# Editing a nanobody against an LprI-like protein

The target is a lysozyme inhibitor LprI-like N-terminal domain-containing protein from Bacillota.

Target sequence: MKIAASKSYELWDAELNKIYGVLKQNLSKNEMEALKQKQRQWINYRDSQAEEAFNSVGRGTMGPLLEMETKASLTKDRCYELVDLYMK

Starting nanobody: DVQLVESGGGLVQPGGSLRLSCAASGRTFSNYYMGWFRQAPGKEREFVVAIRPDGTTIDAVSLEGRFTISRDNAKNTVYLQINSLRPEDTAVYYCASRLRFSRGGGFREKNFDYWGQGTLVTVSS

The predicted pose of the binder on its target:
């Protein structure tokens, strides 16, 4: 489960980076500055939620698994969010 | 489960402002993404804005920052502030919610689990 969650996160993170790169080329300066601020906010949200998931259980393999599953799920969400918002 | 009731719609003049409210039934508000969609006559329901449990926001780019969402967890209420109103903002506005860990991604209609009945905003002189 943890290996699958890590791979899922890596795949969605790579997808997010591709989407961000496309937006960097296509958005106006003002739109890109707004996106940068939203991305910083989102990164803090992602990391806070992953930390909460890690801390929701005792020591062992469940904490790191839940942390990684949370990062993967939120990164997938962000990919869909950016596509919906900017790439209709 | 969650029940949503919108209020605050009405007739406004172009350039005016309006604040919509969405009262949520009160149990687990802090775990939900809350959002606003709208549906103009003859159009599909479209995403307007959403707010995450931590208060960070997701805005539709085409609306040029005229729509601001906020939440008051003590009152289980979400607000939509609409500024610089234009005739094309005329629509039924819907409050919607989904869990932060839902299996759907993005902010499409199908990814939200709970919906209000809508409140009408009409922009005309």
């Amino acid at each position: 489960m943890k290996i699958a969650a890590s791979k899922s996160y890596e795949l969605w993170d790579a997808e997010l980076n591709k989407i961000y790169g496309v937006l960097k080329q296509n958005l106006s300066k003002n739109e890109m500055e707004a996106l940068k601020q939203k991305q910083r906010q989102w990164i803090n949200y992602r990391d806070s939620q992953a930390e909460e998931a890690f801390n929701s259980v005792g020591r062992g393999t469940m904490g790191p698994l839940l942390e990684m599953e949370t990062k993967a799920s939120l990164t997938k969400d962000r990919c869909y969010e950016l596509v919906d918002l900017y790439m209709k | 489960d969650v029940q949503l009731v919108e209020s605050g719609g009405g007739l406004v003049q172009p350039g005016g402002s309006l604040r919509l409210s969405c009262a949520a039934s009160g149990r687990t508000f802090s775990n939900y993404y809350m959002g606003w969609f709208r549906q103009a006559p003859g159009k599909e329901r479209e995403f307007v804005v959403a707010i995450r449990p931590d208060g960070t926001t997701i805005d539709a780019v085409s609306l040029e920052g005229r729509f601001t969402i906020s939440r008051d967890n003590a009152k289980n209420t979400v607000y939509l502030q609409i500024n610089s109103l234009r005739p094309e903002d005329t629509a039924v506005y819907y409050c919607a919610s989904r869990l932060r860990f839902s299996r759907g991604g993005g902010f499409r209609e199908k990814n939200f689990d709970y919906w209000g009945q809508g409140t009408l905003v009409t922009v005309s002189s």

The site is helical, and includes charged target residues (K38, D77, R78, E81, D84), aromatic ones (W42, Y45, Y80, Y86) and leucines (L74, L85). Numbering is sequential along each chain rather than by an antibody scheme. Every structure and binding outcome here is computed; nothing is measured.

Each step edits the binder and is compared with the running best, initially the starting nanobody.

## Step 1: T57G

Does T57G leave predicted binding intact?

Result: No, it impairs it severely. In CDR2, T57 makes two hydrogen bonds to target K38, one involving backbone. Glycine removes the hydroxyl and loosens the loop, which may explain why no reliable complex emerges. The edit is dropped.

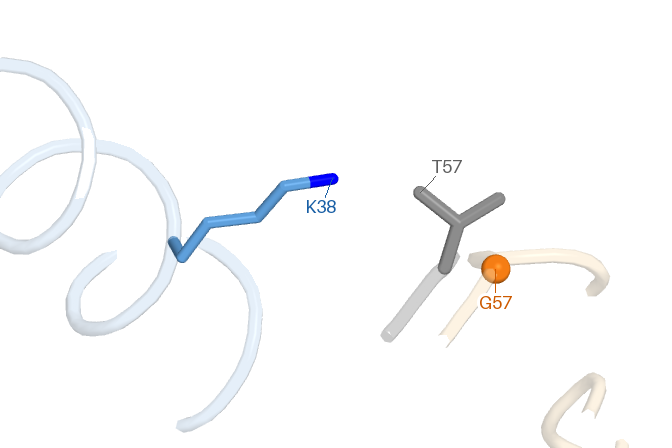
T57G beside target K38, with the old side chain gray, the new one orange and target residues blue. Here and below, any dashes link polar atoms that lie close in one sampled model; only those that persist from model to model count as bonds in the text.

## Step 2: D54N/I58F/G106S

Is the target predicted to be held more firmly with D54N/I58F/G106S?

Result: No, far less firmly. CDR2's D54 and I58 lie against target Y45 and L85, while CDR3's G106 skims target D77, Y80, E81 and D84. Added bulk at 58 or 106 could crowd the interface, but the variant's placement is too uncertain to tell.

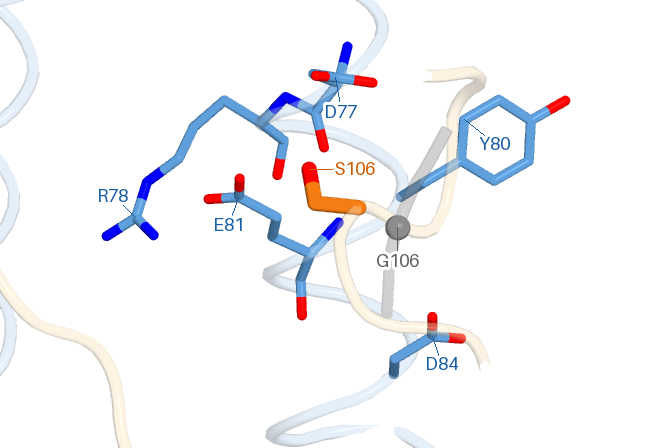
G106S, overlaid on the earlier pose, near target D77, Y80, E81 and D84.

## Step 3: D59N/R100V/R108Y

Is D59N/R100V/R108Y a favourable change for modelled binding?

Result: No, it is strongly unfavourable, with no dependable pose. The edits remove the charges behind three salt bridges: CDR2's D59 to target K38, and CDR3's R100 and R108 to target E52 and D84. Which loss matters cannot be separated here.

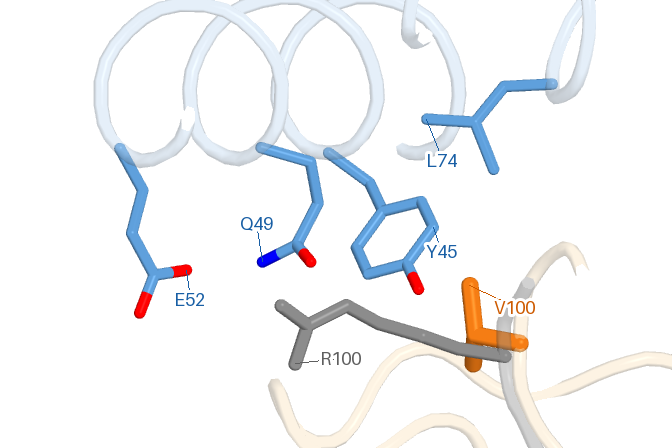
R100V, overlaid on the earlier pose, near target Y45, Q49, E52 and L74.

## Step 4: Y33R/G105P/G106D

Does Y33R/G105P/G106D help or harm predicted binding?

Result: It harms it greatly, leaving the docking unresolved. CDR1's Y33 rests on target Y45, and both CDR3 glycines graze target D77 and Y80. Losing the ring, stiffening the loop or placing aspartate beside an acidic patch could each contribute.

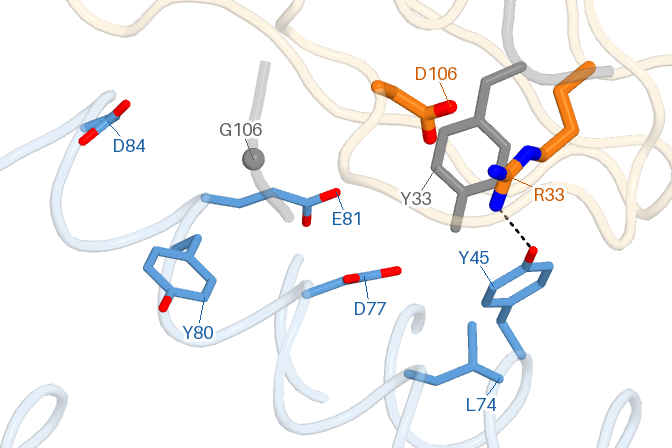
Y33R and G106D with target Y45, D77, E81 and D84.

## Step 5: D54A/T56N/R108K

Is D54A/T56N/R108K likely to make the binder stickier?

Result: No, it is predicted to be less sticky. In CDR2, A54 still touches target Y45, and position 56 switches from target Q41 to Y45. In CDR3, K108 keeps the salt bridge to target D84. However, binder Y33 and P53 lose target Y45, and binder R98 loses its bridge to target D77. Those distant losses plausibly explain the decline, so the starting design stays.

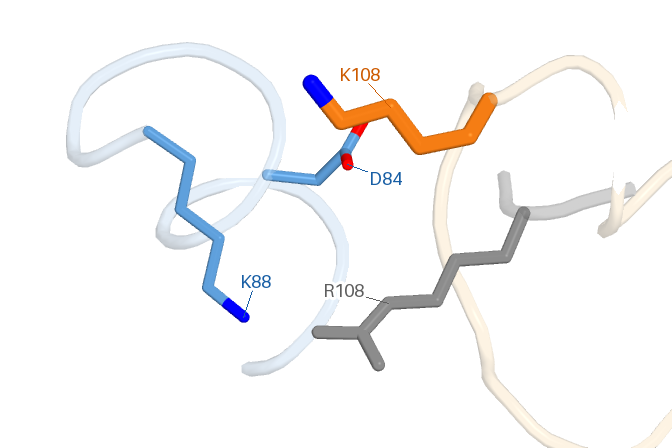
R108K with target D84 and K88.

## Step 6: Y33F/R98L/G106L

Does Y33F/R98L/G106L improve predicted recognition of the target?

Result: No, recognition worsens sharply, and no credible complex appears. F33 retains a ring for target Y45, but in CDR3, L98 cannot replace arginine's salt bridge to target D77, and L106 brings a greasy side chain toward acidic residues. The CDR3 edits are plausible but unproven causes.

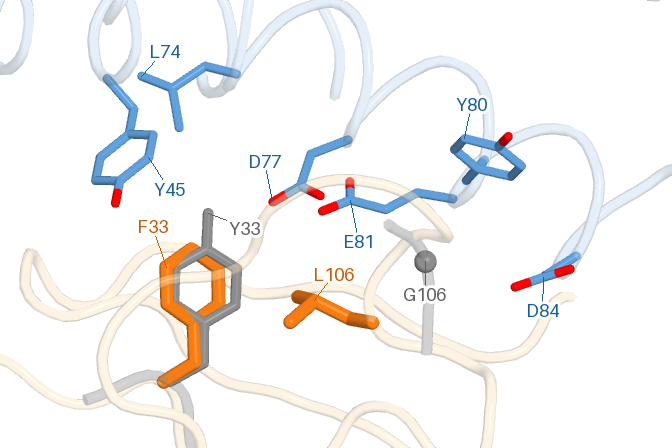
G106L and Y33F, overlaid on the earlier pose, with target Y45, D77, E81 and D84.

## Step 7: R100F/F107L/R108L

Does predicted binding survive R100F/F107L/R108L?

Result: Yes, and it improves. These CDR3 edits together become the running best. Position 100 gives up target Q49 and E52 to settle against target L74, a natural partner for a nonpolar ring. L107 keeps the contact with target E81 and the backbone hydrogen bond to D84, and also reaches L85. L108 touches target D84 without a salt bridge.

Elsewhere, binder R98 gains a bridge to target E81, while binder F101 leaves target T70. Better nonpolar packing may outweigh the lost charge pairs.

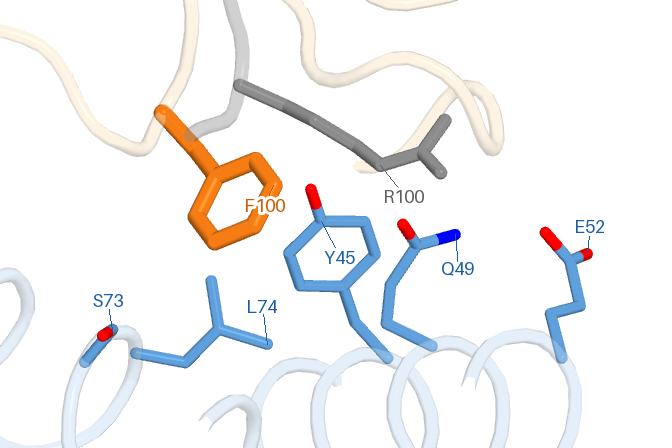
R100F with target Q49, E52, S73 and L74.

## Step 8: L107F

Does L107F give a firmer modelled hold than the running best?

Result: No, a far weaker one, with no trustworthy pose. This single reversal isolates leucine's value in the current CDR3, where it fits against target E81 and L85. The starting design accommodates phenylalanine, so the ring's cost apparently depends on the residues at 100 and 108.

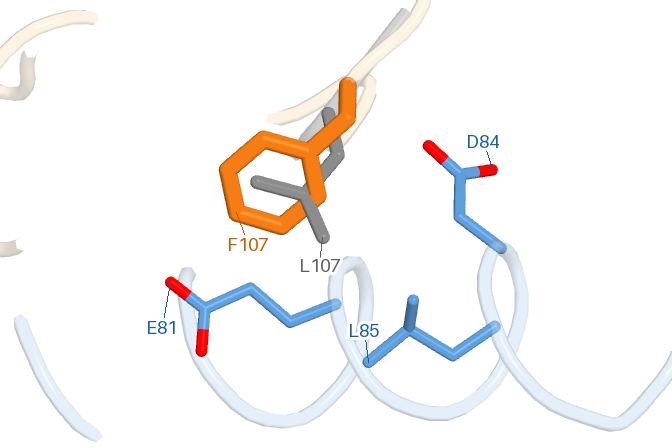
L107F with target E81, D84 and L85.

## Step 9: L108R

Do the predictions count L108R as favourable?

Result: Yes, and it joins the running best. Arginine keeps this CDR3 position against target D84 and restores the salt bridge, suiting a carboxylate better than leucine can. Step 7's gain therefore seems to come despite R108L. The design now carries R100F/F107L.

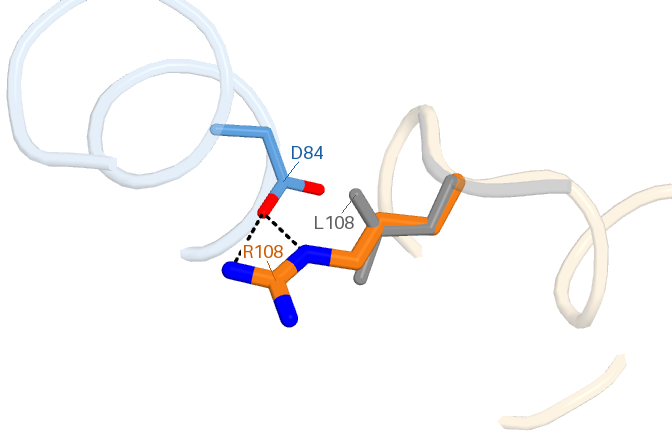
L108R with target D84.

## Step 10: G104D/L107I/R108I

Is G104D/L107I/R108I expected to help or harm binding?

Result: It is expected to harm it badly, and the binder cannot be placed reliably. CDR3's G104 only brushes target K76 and Y80. Aspartate might pair with that lysine, but I107 branches closer to the backbone than leucine, and I108 forfeits the bridge to target D84.

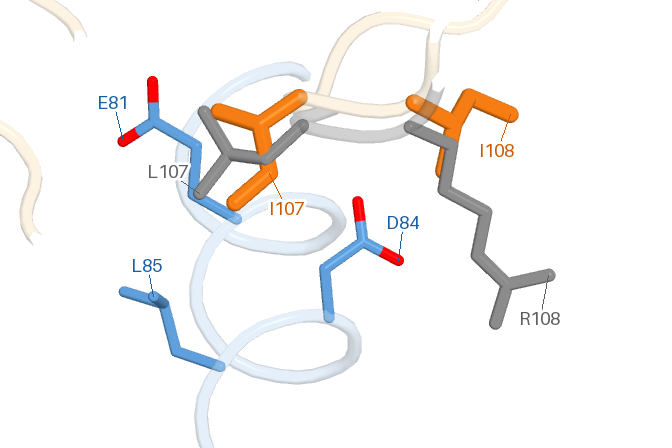
L107I and R108I with target E81, D84 and L85.

## Step 11: D59R

Should D59R make the binder stickier in the model?

Result: No, far less sticky, with no convincing pose. CDR2's D59 forms a salt bridge with target K38, and arginine would turn that attraction into repulsion. As a lone edit, it supports keeping an acid here.

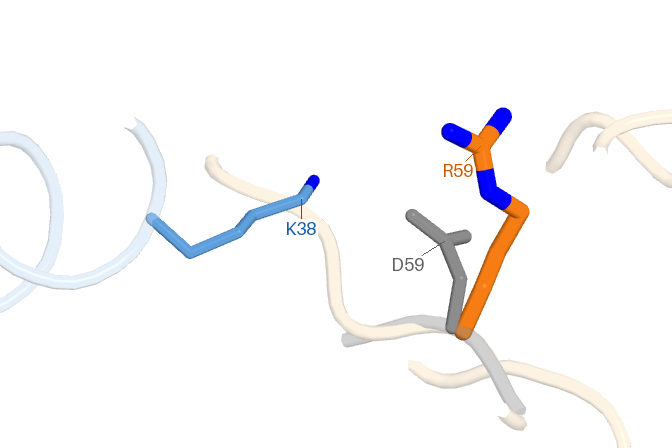
D59R, overlaid on the earlier pose, beside target K38.

## Step 12: I58W/D59R/G104W

Does I58W/D59R/G104W confer better computed recognition?

Result: No, much worse, and the docking is uncertain. Tryptophans replace compact residues beside target L85 (position 58) and target K76 and Y80 (position 104). Since D59R is highly damaging alone, this shows only that they do not rescue it.

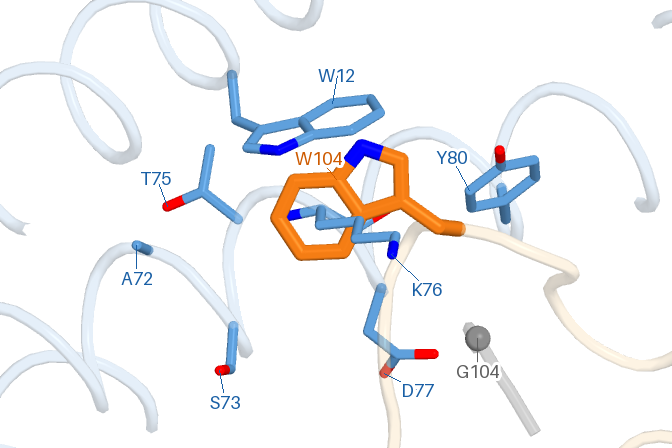
G104W, overlaid on the earlier pose, near target S73, K76, D77 and Y80.

## Step 13: T57V/F100L/G106Y

Does T57V/F100L/G106Y preserve predicted binding?

Result: No, it impairs it heavily, without a dependable complex. Valine mimics threonine's shape but has no hydroxyl for target K38. L100 removes the ring lying on target S73 and L74. In the running best, G106 makes a backbone hydrogen bond to target D77, a close approach that tyrosine could obstruct.

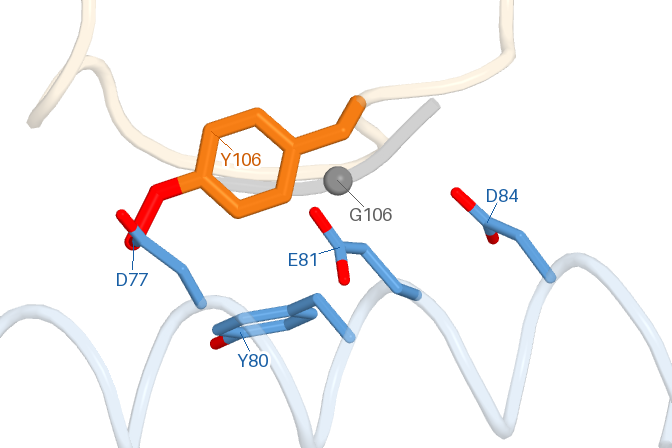
G106Y with target D77, Y80, E81 and D84.

## Step 14: D54N/L107T/N111R

Is the predicted grip firmer with D54N/L107T/N111R?

Result: No, it is far looser, and the pose is unresolved. N54 neutralizes a residue against target Y45, while T107 offers less nonpolar surface to target L85. CDR3's N111 scarcely reaches target D84; any attraction arginine adds there is evidently insufficient.

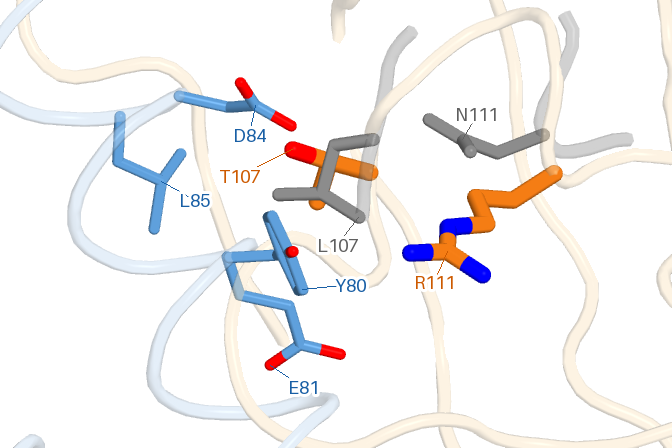
L107T and N111R, overlaid on the earlier pose, with target E81, D84 and L85.

## Step 15: T57L/R98D/L107M

Is T57L/R98D/L107M favourable for computed binding?

Result: No, it is very unfavourable, with no reliable placement. Binder R98 bridges target D77 and E81, so aspartate would face two like charges. L57 also lacks a hydroxyl for target K38, and M107 reshapes the contact with target L85. Blame cannot be assigned to one edit.

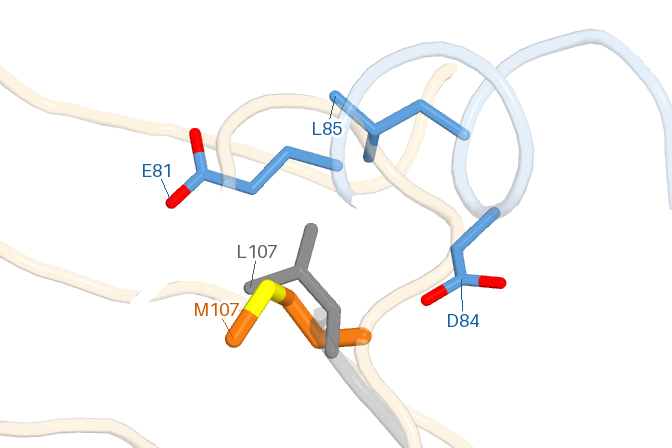
L107M, overlaid on the earlier pose, with target E81, D84 and L85.

## Step 16: R52Y

Does R52Y help or harm modelled binding?

Result: It harms it greatly, yielding no credible complex. CDR2's R52 lies against target W42 and Y45 and bridges to E81, though it also sits near the positive target R78. Tyrosine removes that repulsion, but arginine's flexible reach and salt bridge appear to be worth more.

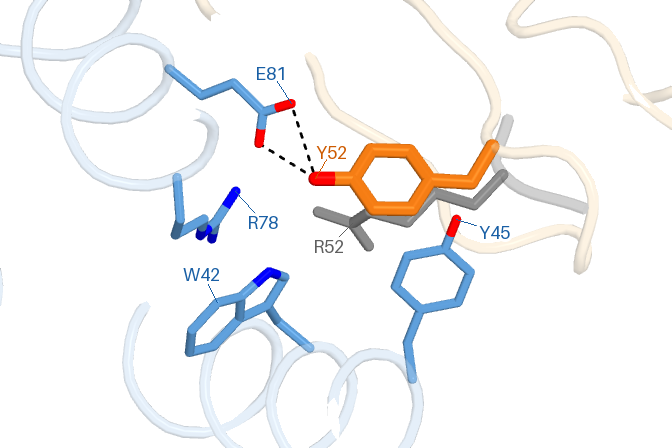
R52Y with target W42, Y45, R78 and E81.

## Step 17: T57D/G104D/G106I

Is T57D/G104D/G106I likely to increase stickiness?

Result: No, predicted stickiness falls steeply, and no pose is convincing. The aspartates could in principle pair with target K38 and K76. However, they replace a hydrogen-bonding threonine and a flexible glycine, while I106 adds bulk where the backbone meets target D77. Complementary charges may not compensate for poor fit.

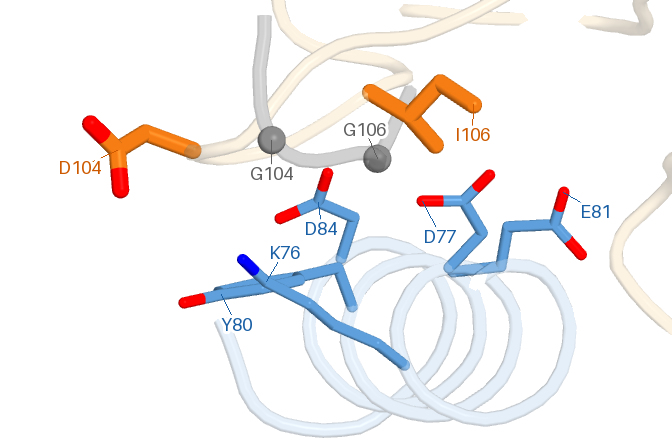
G106I and G104D with target K76, D77, Y80 and E81.

## Step 18: T56D

Does T56D improve modelled recognition?

Result: No, it worsens it drastically, leaving the binder's position uncertain. CDR2's T56 sits against target Q41. A charge may be costly to bury there, although that one contact does not explain so large a drop.

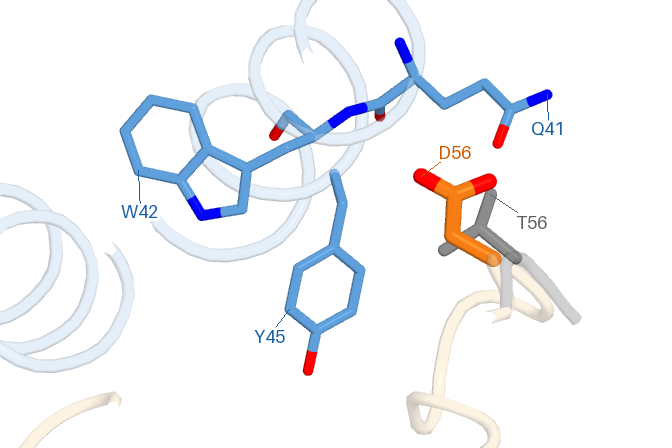
T56D, overlaid on the earlier pose, with target Q41, W42 and Y45.

## Step 19: T56S/F100H/G105P

Does T56S/F100H/G105P leave predicted binding intact?

Result: Yes, and it improves it, so all three edits are kept. S56 only grazes target Q41 and Y45. H100 keeps a ring on target L74 but loses S73, and binder F101 gains L74. Where G105 hardly made contact, proline nestles against target K76, D77 and Y80, and may also steady CDR3.

No edit is tested alone, so the credit is shared. G105P also appears in step 4, showing that a useful combination can include an edit from a poor one.

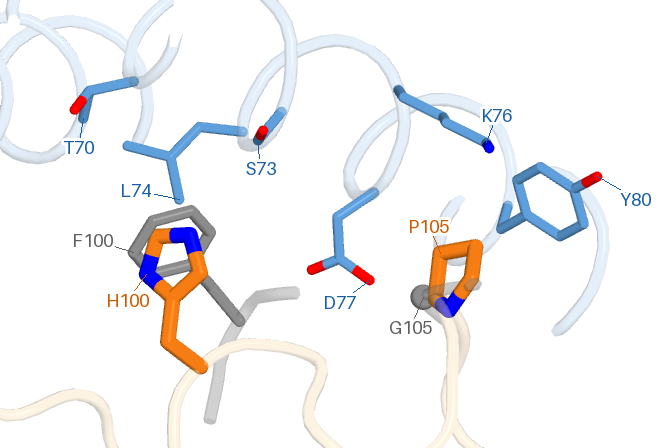
F100H and G105P with target S73, L74, K76, D77 and Y80.

## The overall best

Step 19 gives the best design, carrying T56S/R100H/G105P/F107L relative to the start. It is predicted to bind far better than the starting nanobody, with a confidently modelled interface.

Final sequence: DVQLVESGGGLVQPGGSLRLSCAASGRTFSNYYMGWFRQAPGKEREFVVAIRPDGSTIDAVSLEGRFTISRDNAKNTVYLQINSLRPEDTAVYYCASRLHFSRGPGLREKNFDYWGQGTLVTVSS

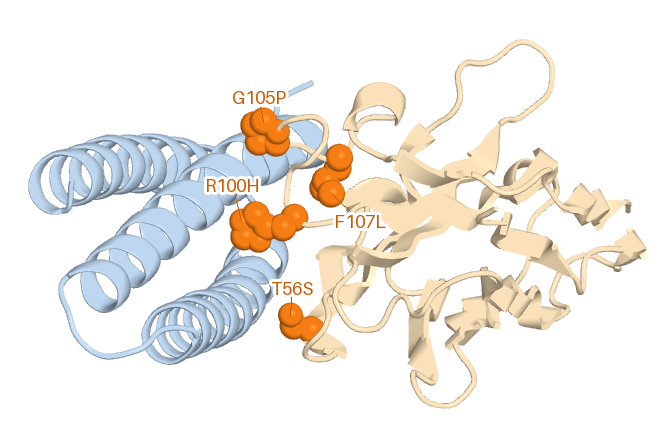
The final complex, with the target pale blue, the binder pale orange and side chains that differ from the start as orange spheres.

## What this target wants

The predictions favor matched charges: an acid at binder 59 for target K38, and arginines at 52, 98 and 108 for target E81, D77 and D84. Single edits support 52, 59 and 108; the case for 98 rests on contacts and combined edits. They also favor threonine at 57, hydrogen-bonded to target K38.

For packing, they favor leucine at binder 107 against target E81 and L85. The best design also has rings at 100 and 101 on target L74, proline at 105 on target Y80, and a small neutral residue at 56. Binder Y33, P53 and D54 cover target Y45, while F47 and I58 meet target L85.

The predictions argue against reversing the charge at 59, tyrosine at 52, aspartate at 56, and phenylalanine at 107 alongside F100 and L108. Keeping glycine at 106, whose backbone bonds to target D77, also looks prudent: every replacement fares badly, though always alongside other edits.